# Editing a nanobody against the ADP-ribose pyrophosphatase YjhB

The target is YjhB, a NUDIX-family protein from Marininema mesophilum: MGVSVPWPILVKGVLLVGGKVLLLRNERGELELPGGRLEIGESPEKCLLRKIHGETQLSCVISTPPVDAWVFEGLPGREVFIVTYHCKCFDLSLLRVSDEHQEYSLISLGELDRKDLPEGYRRGILRAAKLETG

The starting binder is a 117-residue nanobody: QVQLQESGGGLVQPGGSLRLSCAASGSISDHYFAGWYRQAPGKQREPVAISVSASLTAYAEPVKGRFTISRDNAQNKVYLQMNSLKPEDTAVYYCWLVGFSTTELSWGQGTQVTVSS

Predicted structure:
């Protein structure tokens, strides 16, 4: 019986306001969606809400079911499953980035073709944006 | 805690197919993430596939297009259909399940898949 987790599952949230998506820059200079590692004892949705709040101070509502899933290899041999949710947050003016990230960016949906944004995040952002079509 | 038992492995020639099964001791539902990982001797474990909902799956790049994860909720089973097998697919395959109210991963001994001439 194994009790260890063989690889991480990351839950990530797409927060859209005014045709822009909230992205955080990690220590390698790459853009990523807010969220984090799914932990023992939490549903994916509760975990995602807690991680977003810890990273950004925002309180959000998570749409279910998730909009995307993919395997990301951020470093050679270091693969993770990423599960992406659409999120709603009413007031991005409350945004405050934690010490774990260097900065945040609000990036227009038309400007997502970037080398510093992994394709799986771009795909999930575009899928979530279709749920807000207007 | 759900107990998992893998089966369906074996010896197969390159280009062949196998279907792995994972039997769960409790109900599986659309509230569980389910998946497979594999490990060859002397190598690091690697992910293979994940099912996150009825219609949402993801695959590691080496198996994309060749492997398909699926579920049978009525029989509490998760499957991995493996087609176009290659020698580099040789490994012990483990299933895993993450529950709505738990995140504990469980797996048994795994099932050996050997792809050789």
């Amino acid at each position: 019986m194994g009790v260890s987790v063989p690889w991480p599952i990351l839950v990530k949230g797409v927060l859209l306001v005014g045709g822009k998506v909230l992205l955080l820059r990690n220590e390698r200079g790459e853009l990523e969606l807010p969220g984090g590692r799914l932990e023992i004892g939490e549903s994916p949705e509760k975990c995602l809400l807690r991680k977003i709040h810890g990273e950004t101070q925002l309180s959000c509502v998570i749409s279910t079911p998730p909009v995307d899933a993919w395997v990301f290899e951020g470093l050679p041999g270091r693969e993770v499953f990423i599960v992406t949710y659409h999120c709603k947050c009413f007031d991005l003016s409350l945004l405050r980035v934690s010490d774990e990230h260097q900065e945040y960016s609000l990036i227009s949906l038309g400007e997502l073709d970037r080398k510093d944004l992994p394709e799986g995040y771009r795909r999930g952002i575009l899928r979530a944006a279709k749920l807000e079509t207007g | 805690q759900v107990q998992l038992q893998e089966s369906g492995g074996g010896l197969v020639q390159p280009g062949g197919s196998l279907r792995l099964s994972c039997a769960a001791s409790g109900s599986i539902s659309d509230h569980y993430f389910a998946g497979w990982y594999r490990q060859a001797p002397g190598k690091q474990r690697e992910p293979v596939a994940i099912s996150v909902s009825a219609s949402l799956t993801a695959y590691a790049e080496p198996v994309k297009g060749r492997f398909t994860i699926s579920r049978d909720n009525a029989q509490n089973k998760v499957y991995l259909q493996m087609n176009s097998l290659k020698p580099e697919d040789t490994a012990v395959y483990y299933c895993w399940l993450v529950g709505f109210s738990t995140t504990e991963l469980s797996w048994g001994q795994g099932t050996q898949v050997t792809v050789s001439s």

Residues are numbered sequentially along each chain, without an antibody numbering scheme. All structures and changes in binding are predictions, not measurements.

The site centres on target strands bearing Ile9, Ala69, Phe81 and Val83, bordered by the N-terminal segment around Pro6 and the loop from Leu38 to Ser43. The binder covers the strands with Phe33 of CDR1, Ile50, Val52, Leu56 and Ala58 of CDR2, and Trp96 of CDR3, while its framework meets the N-terminal segment. Each round edits the template, the best design so far.

## Round 1

The edits are Ala58→His and Leu105→Gln. Ala58 rests against the target's Ala69 and Trp70, and Leu105, in CDR3, against Val5 and Pro6.

The computed verdict is strongly detrimental. The binder shifts, bringing His58 to target Trp7, Val71 and Phe81, while Gln105 only grazes the Leu38 loop. The histidine may be too bulky for the original seating. The template stands.

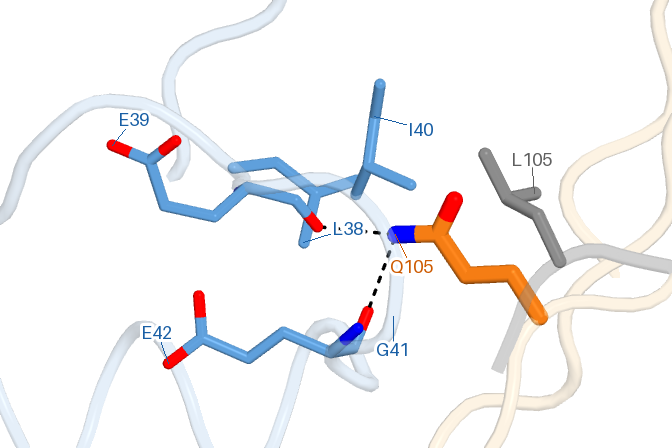
Leu105→Gln near target Leu38 to Glu42, with the old binder superposed on the new pose, the old side chain gray, the new one orange and target residues blue. Throughout, dashed lines are the polar contacts of just the one model drawn; some don't hold up in repeat predictions, and the text doesn't count them.

## Round 2

Leu56→Phe, Val98→Ile and Ser106→Gly come together. Leu56 lies against target Pro66, Asp68 and Ala69. In CDR3, Val98 skims Ile9 and Leu38, and Ser106 has no lasting partner.

As a set, the edits are predicted to disfavor binding. Ile98 reaches target Val5 and Leu38, but Phe56 trades leucine's partners for Val67. A flat ring may fit this strand edge less well. Nothing is kept.

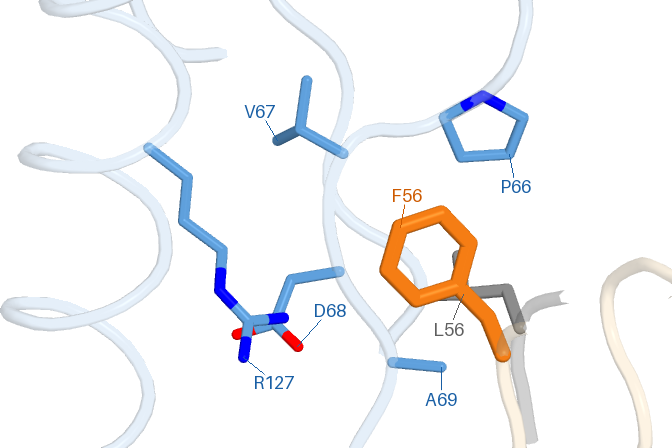
Leu56→Phe beside target Pro66 to Ala69 and Arg127.

## Round 3

Ala58→Arg and Leu105→Tyr replace the residues facing target Ala69 and Trp70, and Val5 and Pro6, respectively.

Modelled engagement of the target wanes, so both are dropped. Arg58 forms a salt bridge with target Asp68 and a hydrogen bond to the Ala69 backbone, but also approaches Arg123 and Arg127. Their repulsion plausibly offsets the gain, and Tyr105 finds no stable contact.

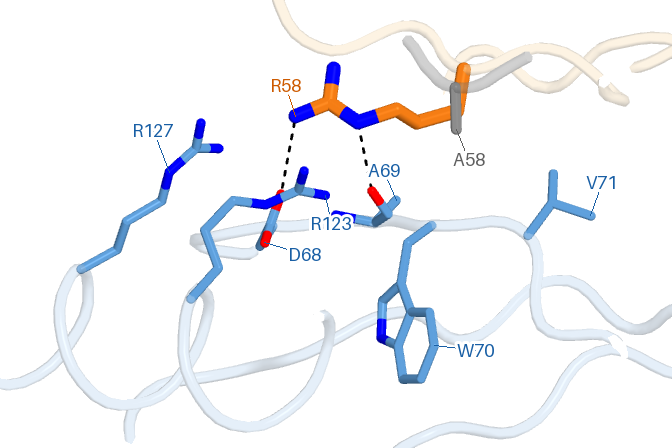
Ala58→Arg with target Asp68 to Val71, Arg123 and Arg127.

## Round 4

Val52→Lys and Tyr59→Ile both alter CDR2. Val52 sits against target Pro66, Ala69 and Val83, while Tyr59 just brushes Val71.

The predicted interaction suffers severely, and the template remains. No reliable binding arrangement emerges, so new contacts cannot be assigned. Burying lysine's charge among nonpolar side chains is a likely cost.

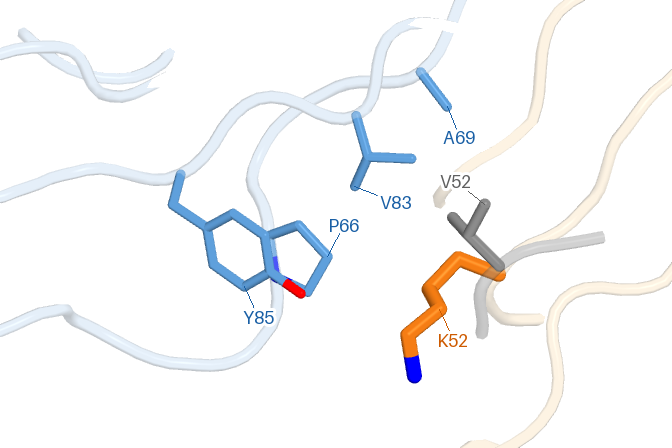
Val52→Lys with target Pro66, Ala69, Val83 and Tyr85.

## Round 5

The edits are Ser29→Gly, Val98→Tyr and Phe100→His. Ser29, in CDR1, makes no persistent contact. Val98 lightly touches target Ile9 and Leu38, and Phe100, in CDR3, grazes Ser43.

The predicted effect on binding is favorable, and this variant becomes the template. Tyr98 lies against target Leu38 and Ile40 and hydrogen-bonds to the backbone of Glu39, Gly41 and Glu42. His100 meets Pro44, and the binder's Thr103 gains a backbone-to-backbone hydrogen bond with target Gly41.

Tyrosine seems suited to this loop, offering a ring to its nonpolar side chains and a hydroxyl to its exposed backbone. Gly29 makes no steady contact, but the round cannot separate the three contributions.

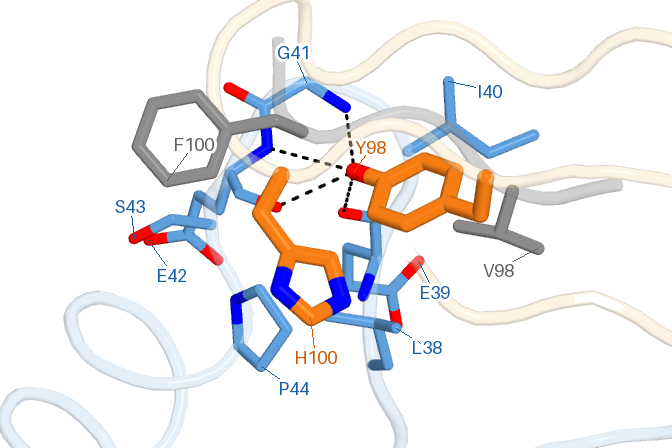
Val98→Tyr and Phe100→His along target Leu38 to Pro44.

## Round 6

Thr57→Pro changes a CDR2 residue that skims target Ala69. Thr103→Asn changes one that touches Gly41 and Glu42 and bonds to the Gly41 backbone.

The pair is computed to be detrimental and is discarded. Asn103 keeps the bond and adds target Ser43, while the binder's Tyr32 replaces His100 at target Pro44. These contacts do not explain the decline, though proline may strain CDR2.

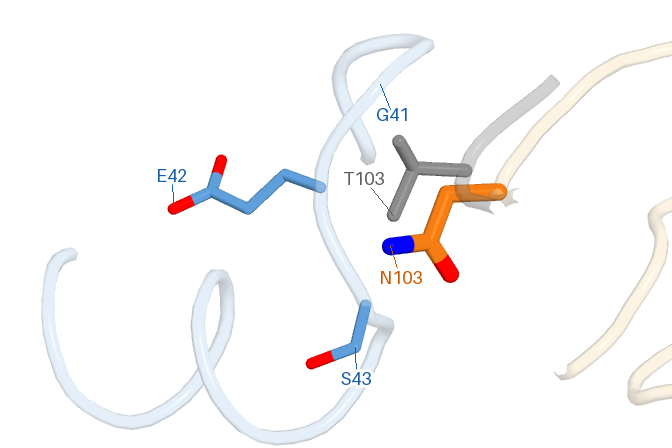
Thr103→Asn beside target Gly41, Glu42 and Ser43.

## Round 7

Tyr98→Ile and Leu105→Val come next. Tyr98 holds the target's Leu38 to Glu42 loop, and Leu105 now touches Pro6 and Ile40.

Together they appear to disfavor binding in the model. Ile98 only grazes target Ile9, Val105 loses steady contact, and Thr103 exchanges its backbone pairing with Gly41 for a bond to Glu42. Shorter side chains without a hydroxyl probably cannot secure the loop. The template is retained.

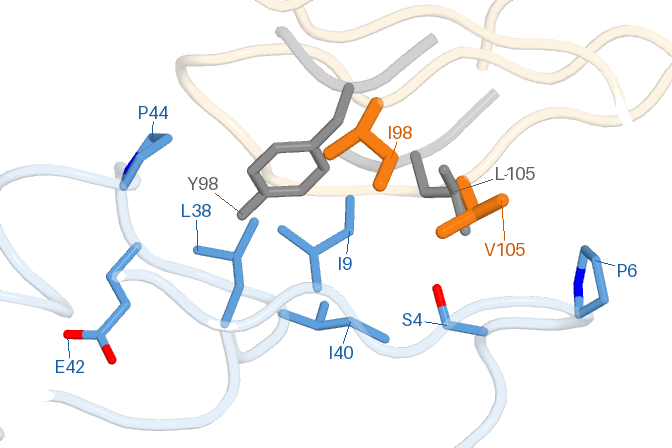
Tyr98→Ile and Leu105→Val among target Pro6, Ile9, Leu38, Ile40 and Glu42.

## Round 8

Ile50→Leu is paired with Leu105→Gln. Ile50 contacts target Phe81, and Leu105 contacts Pro6 and Ile40.

Predicted engagement intensifies, and both edits enter the template. Leu50 spans target Ile9 and Phe81, and Gln105 retains Ile40. Framework Tyr37 now touches target Pro8 and Phe81 and hydrogen-bonds to the Pro8 backbone, although Tyr98 gives up its bond to Gly41.

Leucine branches farther from the backbone than isoleucine, which may improve the fit. Gln105 also appeared in round 1, so its value may depend on the accompanying residues.

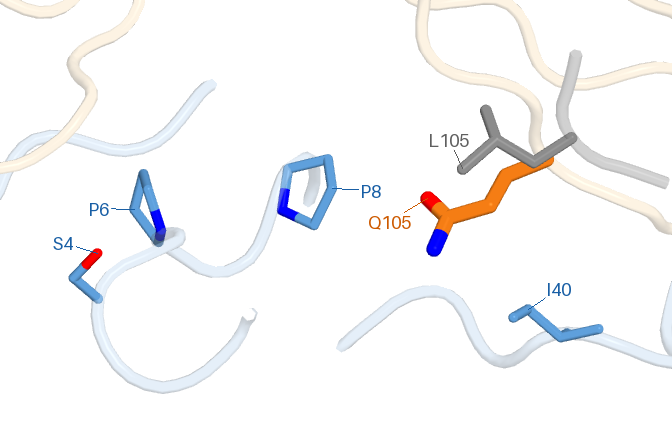
Leu105→Gln near target Ser4, Pro6, Pro8 and Ile40.

## Round 9

Leu56→Gly removes a side chain resting on target Pro66 and Asp68. Thr103→Ser removes a methyl group beside Gly41 and Glu42.

The modelled interaction suffers greatly, leaving the template in place. The binder moves, Gly56 hardly reaches the target, and the hydrogen bonds from position 103 to target Gly41 and from Tyr37 to target Pro8 disappear. Trimming both edges of the interface may loosen the whole arrangement.

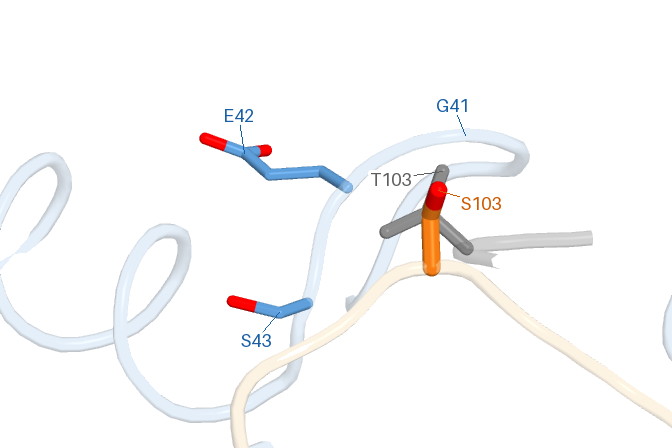
Thr103→Ser beside target Gly41, Glu42 and Ser43.

## Round 10

The edits are Phe33→Leu, Leu56→Phe and Thr57→Glu. Phe33 sits among target Ile9, Leu38, Pro44 and Val83. Leu56 touches Pro66 and Asp68, and Thr57 skims Ala69.

The computed effect is markedly detrimental, and none is adopted. Phe56 adds target Val67 and Glu57 stays peripheral, but Leu33 only brushes Leu38 and Pro44, and Tyr37 leaves target Pro8. Leucine probably underfills the space that Phe33 occupied.

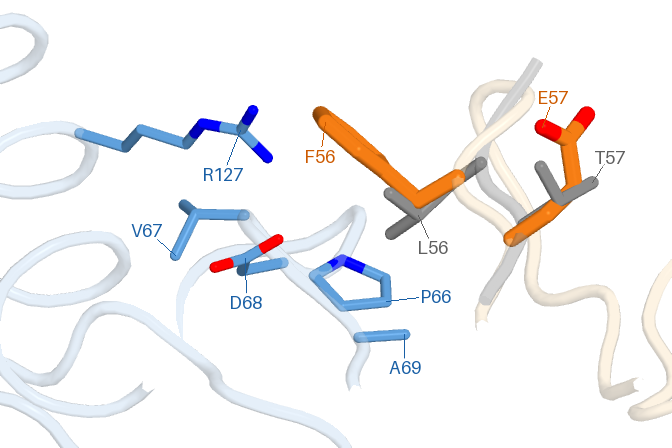
Leu56→Phe and Thr57→Glu near target Pro66 to Ala69 and Arg127.

## Round 11

Leu50→Val shortens the residue against target Ile9 and Phe81, while Val52→Phe enlarges the one against Pro66 and Val83.

The predicted verdict is detrimental, and the template holds. Phe52 spreads over target Ile9, Ala69, Phe81 and Val83, while Val50 keeps only Phe81. The binder shifts, with Phe33 losing target Val83 and Tyr37 sliding from Pro8 to Pro6. The new ring may crowd its neighbors.

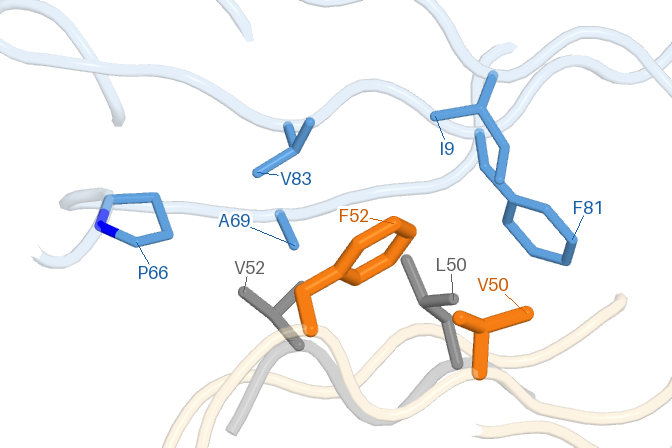
Val52→Phe and Leu50→Val over target Ile9, Pro66, Ala69, Phe81 and Val83.

## Round 12

Leu50→Phe accompanies Tyr59→His. Leu50 bridges target Ile9 and Phe81, and Tyr59 grazes Val71.

In combination, they are expected to disfavor binding and are set aside. His59 remains marginal. Phe50 adds target Val83, but framework Tyr37 loses target Pro8 and Arg45 loses Pro6. Extra bulk here may disturb the adjacent framework contacts.

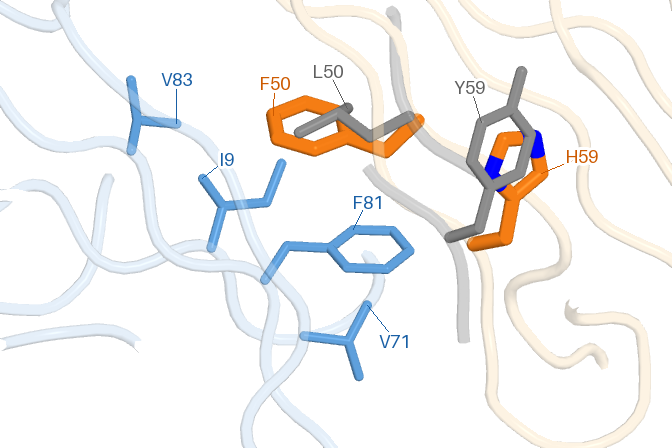
Leu50→Phe and Tyr59→His with target Ile9, Val71, Phe81 and Val83.

## Round 13

Phe33→Tyr, Leu56→Lys and Ala58→Tyr are combined. Phe33 occupies the target's nonpolar patch around Ile9, Leu56 touches Pro66 and Asp68, and Ala58 meets Ala69, Trp70 and Phe81.

Predicted engagement wanes sharply, and no trustworthy complex is obtained. A large ring in alanine's place could obstruct the close approach of CDR2, but the cause is unresolved. The template is unchanged.

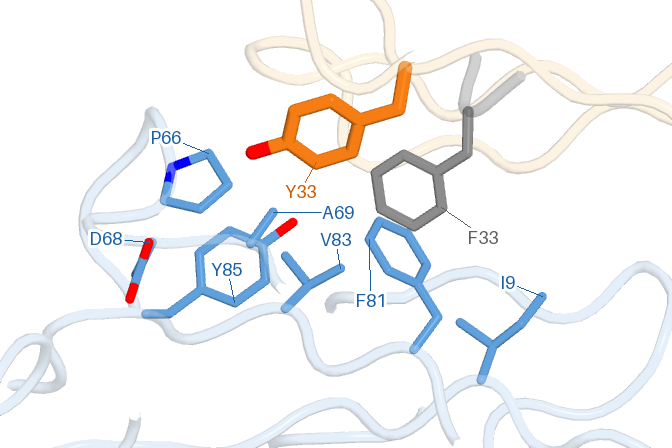
Phe33→Tyr with target residues including Ile9, Phe81, Val83 and Tyr85.

## Round 14

Leu50→Val alters the contact with target Ile9 and Phe81. Thr103→Val replaces a hydroxyl with a methyl beside Gly41 and Glu42.

The computed interaction suffers, so neither is kept. Val103 preserves threonine's contacts, including the backbone bond, whereas Val50 loses target Ile9, as in round 11. This suggests that valine is too short at 50, although losing the hydroxyl may also matter.

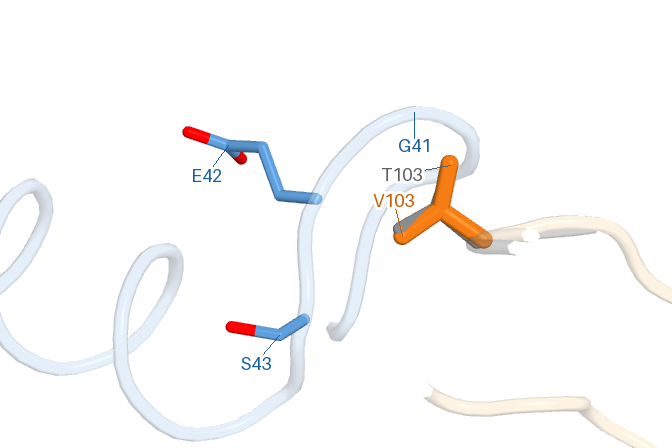
Thr103→Val beside target Gly41, Glu42 and Ser43.

## Round 15

The edits are Leu56→Tyr, Thr57→Tyr and Thr103→Tyr. The old residues meet target Pro66 and Asp68, graze Ala69, and adjoin Gly41 and Glu42, respectively.

The effect on predicted binding is detrimental. Tyr56 adds target Val67 and Arg127, Tyr103 adds Ser43, and Tyr57 stays peripheral. The binder's Tyr32 takes over target Pro44 from His100, as in round 6, but the contacts offer no clear explanation. The template stays.

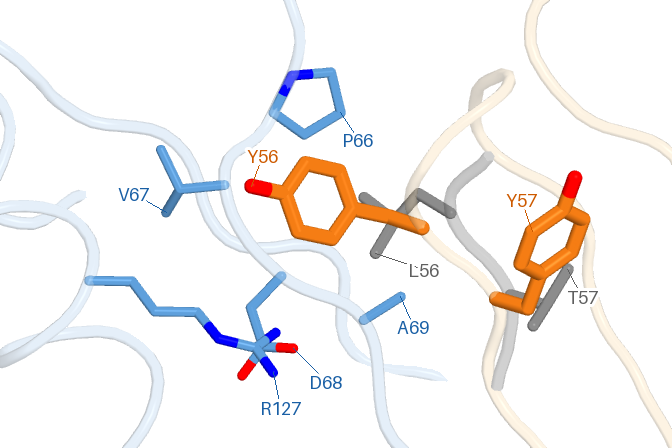
Leu56→Tyr and Thr57→Tyr near target Pro66 to Ala69 and Arg127.

## Round 16

Phe33→Tyr, Trp96→Leu and Tyr98→Lys change three aromatic residues. Phe33 covers target Ile9, Leu38, Pro44 and Val83, Trp96 meets Pro8 and Ile9, and Tyr98 holds the Leu38 loop.

The modelled verdict is severely detrimental, with no dependable placement of the binder. Removing two rings and introducing a charge probably dismantles too much nonpolar contact. All three edits are dropped.

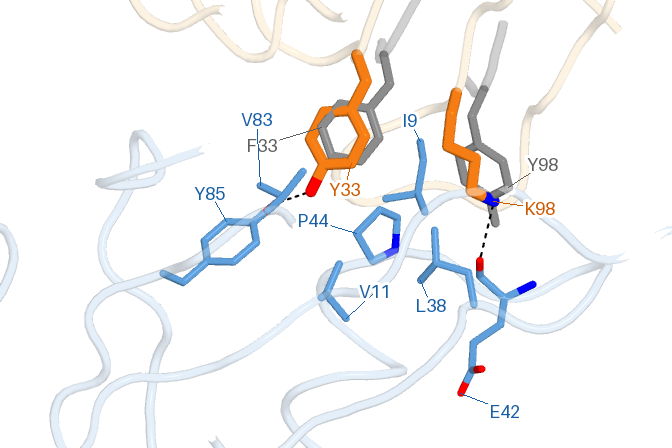
Phe33→Tyr and Tyr98→Lys among target Ile9, Leu38, Glu42, Pro44, Val83 and Tyr85.

## Round 17

Phe33→Tyr now joins Tyr98→His and Thr103→Trp. Phe33 lies in the target's Ile9 patch, Tyr98 bonds to the backbone of Glu39 and Glu42, and Thr103 to that of Gly41.

Taken together, these appear to disfavor binding in the prediction and are not adopted. Tyr33 gains a hydrogen bond to target Tyr85 but loses Leu38. His98 touches Leu38 and Pro44, and Trp103 touches Gly41, yet neither keeps its bonds to the loop. That loss likely outweighs the new bond.

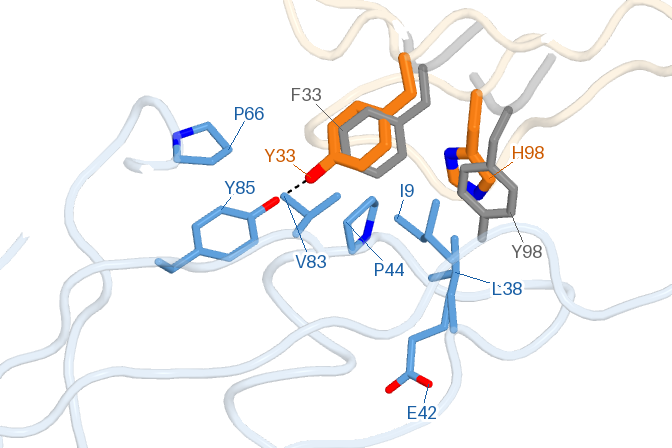
Phe33→Tyr and Tyr98→His with target Ile9, Leu38, Glu42, Pro44 and Tyr85.

## Round 18

Val52→Trp, Leu56→Val and Tyr59→Lys all fall in CDR2. Val52 touches target Pro66 and Val83, Leu56 touches Pro66 and Asp68, and Tyr59 skims Val71.

Computed engagement falls steeply, and the template stands. Trp52 keeps valine's partners, Val56 meets only Ala69, and Lys59 grazes Trp7 and Glu79. The binder shifts, pulling Tyr37 off target Pro8 and Phe81, perhaps to accommodate the bulky tryptophan.

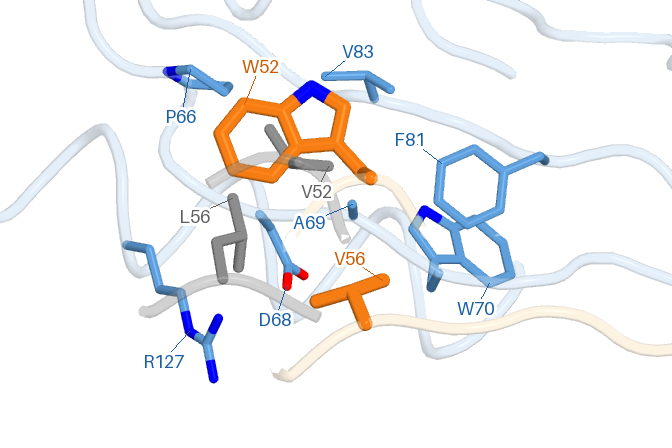
Val52→Trp and Leu56→Val near target Pro66, Asp68, Ala69, Phe81 and Val83.

## The resulting design

The best design comes from round 8 and carries Ser29→Gly, Ile50→Leu, Val98→Tyr, Phe100→His and Leu105→Gln. It is predicted to bind far better than the starting nanobody, with a confidently modelled interface.

Its sequence is: QVQLQESGGGLVQPGGSLRLSCAASGSIGDHYFAGWYRQAPGKQREPVALSVSASLTAYAEPVKGRFTISRDNAQNKVYLQMNSLKPEDTAVYYCWLYGHSTTEQSWGQGTQVTVSS

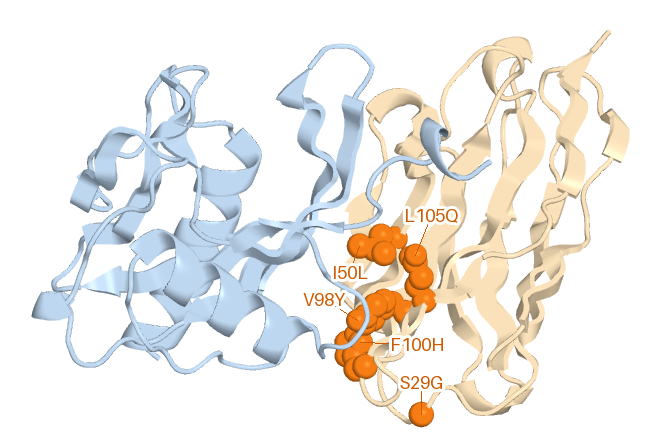
The final complex, with the target pale blue, the binder pale orange and side chains that differ from the start as orange spheres.

## What this target wants from a binder

Because edits came in groups, preferences at single positions are inferences. Over the target's Ile9, Phe81 and Val83, the predictions favor closely fitted nonpolar side chains: aromatics at binder positions 33 and 96, leucine at 50, valine at 52 and a small alanine at 58. Leu56 covers the edge at target Pro66 and Asp68.

The target's Leu38 to Pro44 stretch is best met by a ring combined with backbone hydrogen bonding. The binder's Tyr98 supplies both, supported by Thr103, His100 and Gln105. Framework Tyr37 adds a bond to target Pro8, often lost in poorer variants.

The predictions argue against bulk or charge at binder positions 52 and 58, rings at 50 or 56, and shrinking 33, 50, 56 or 98. They favor preserving the overall fit above adding contacts that displace it.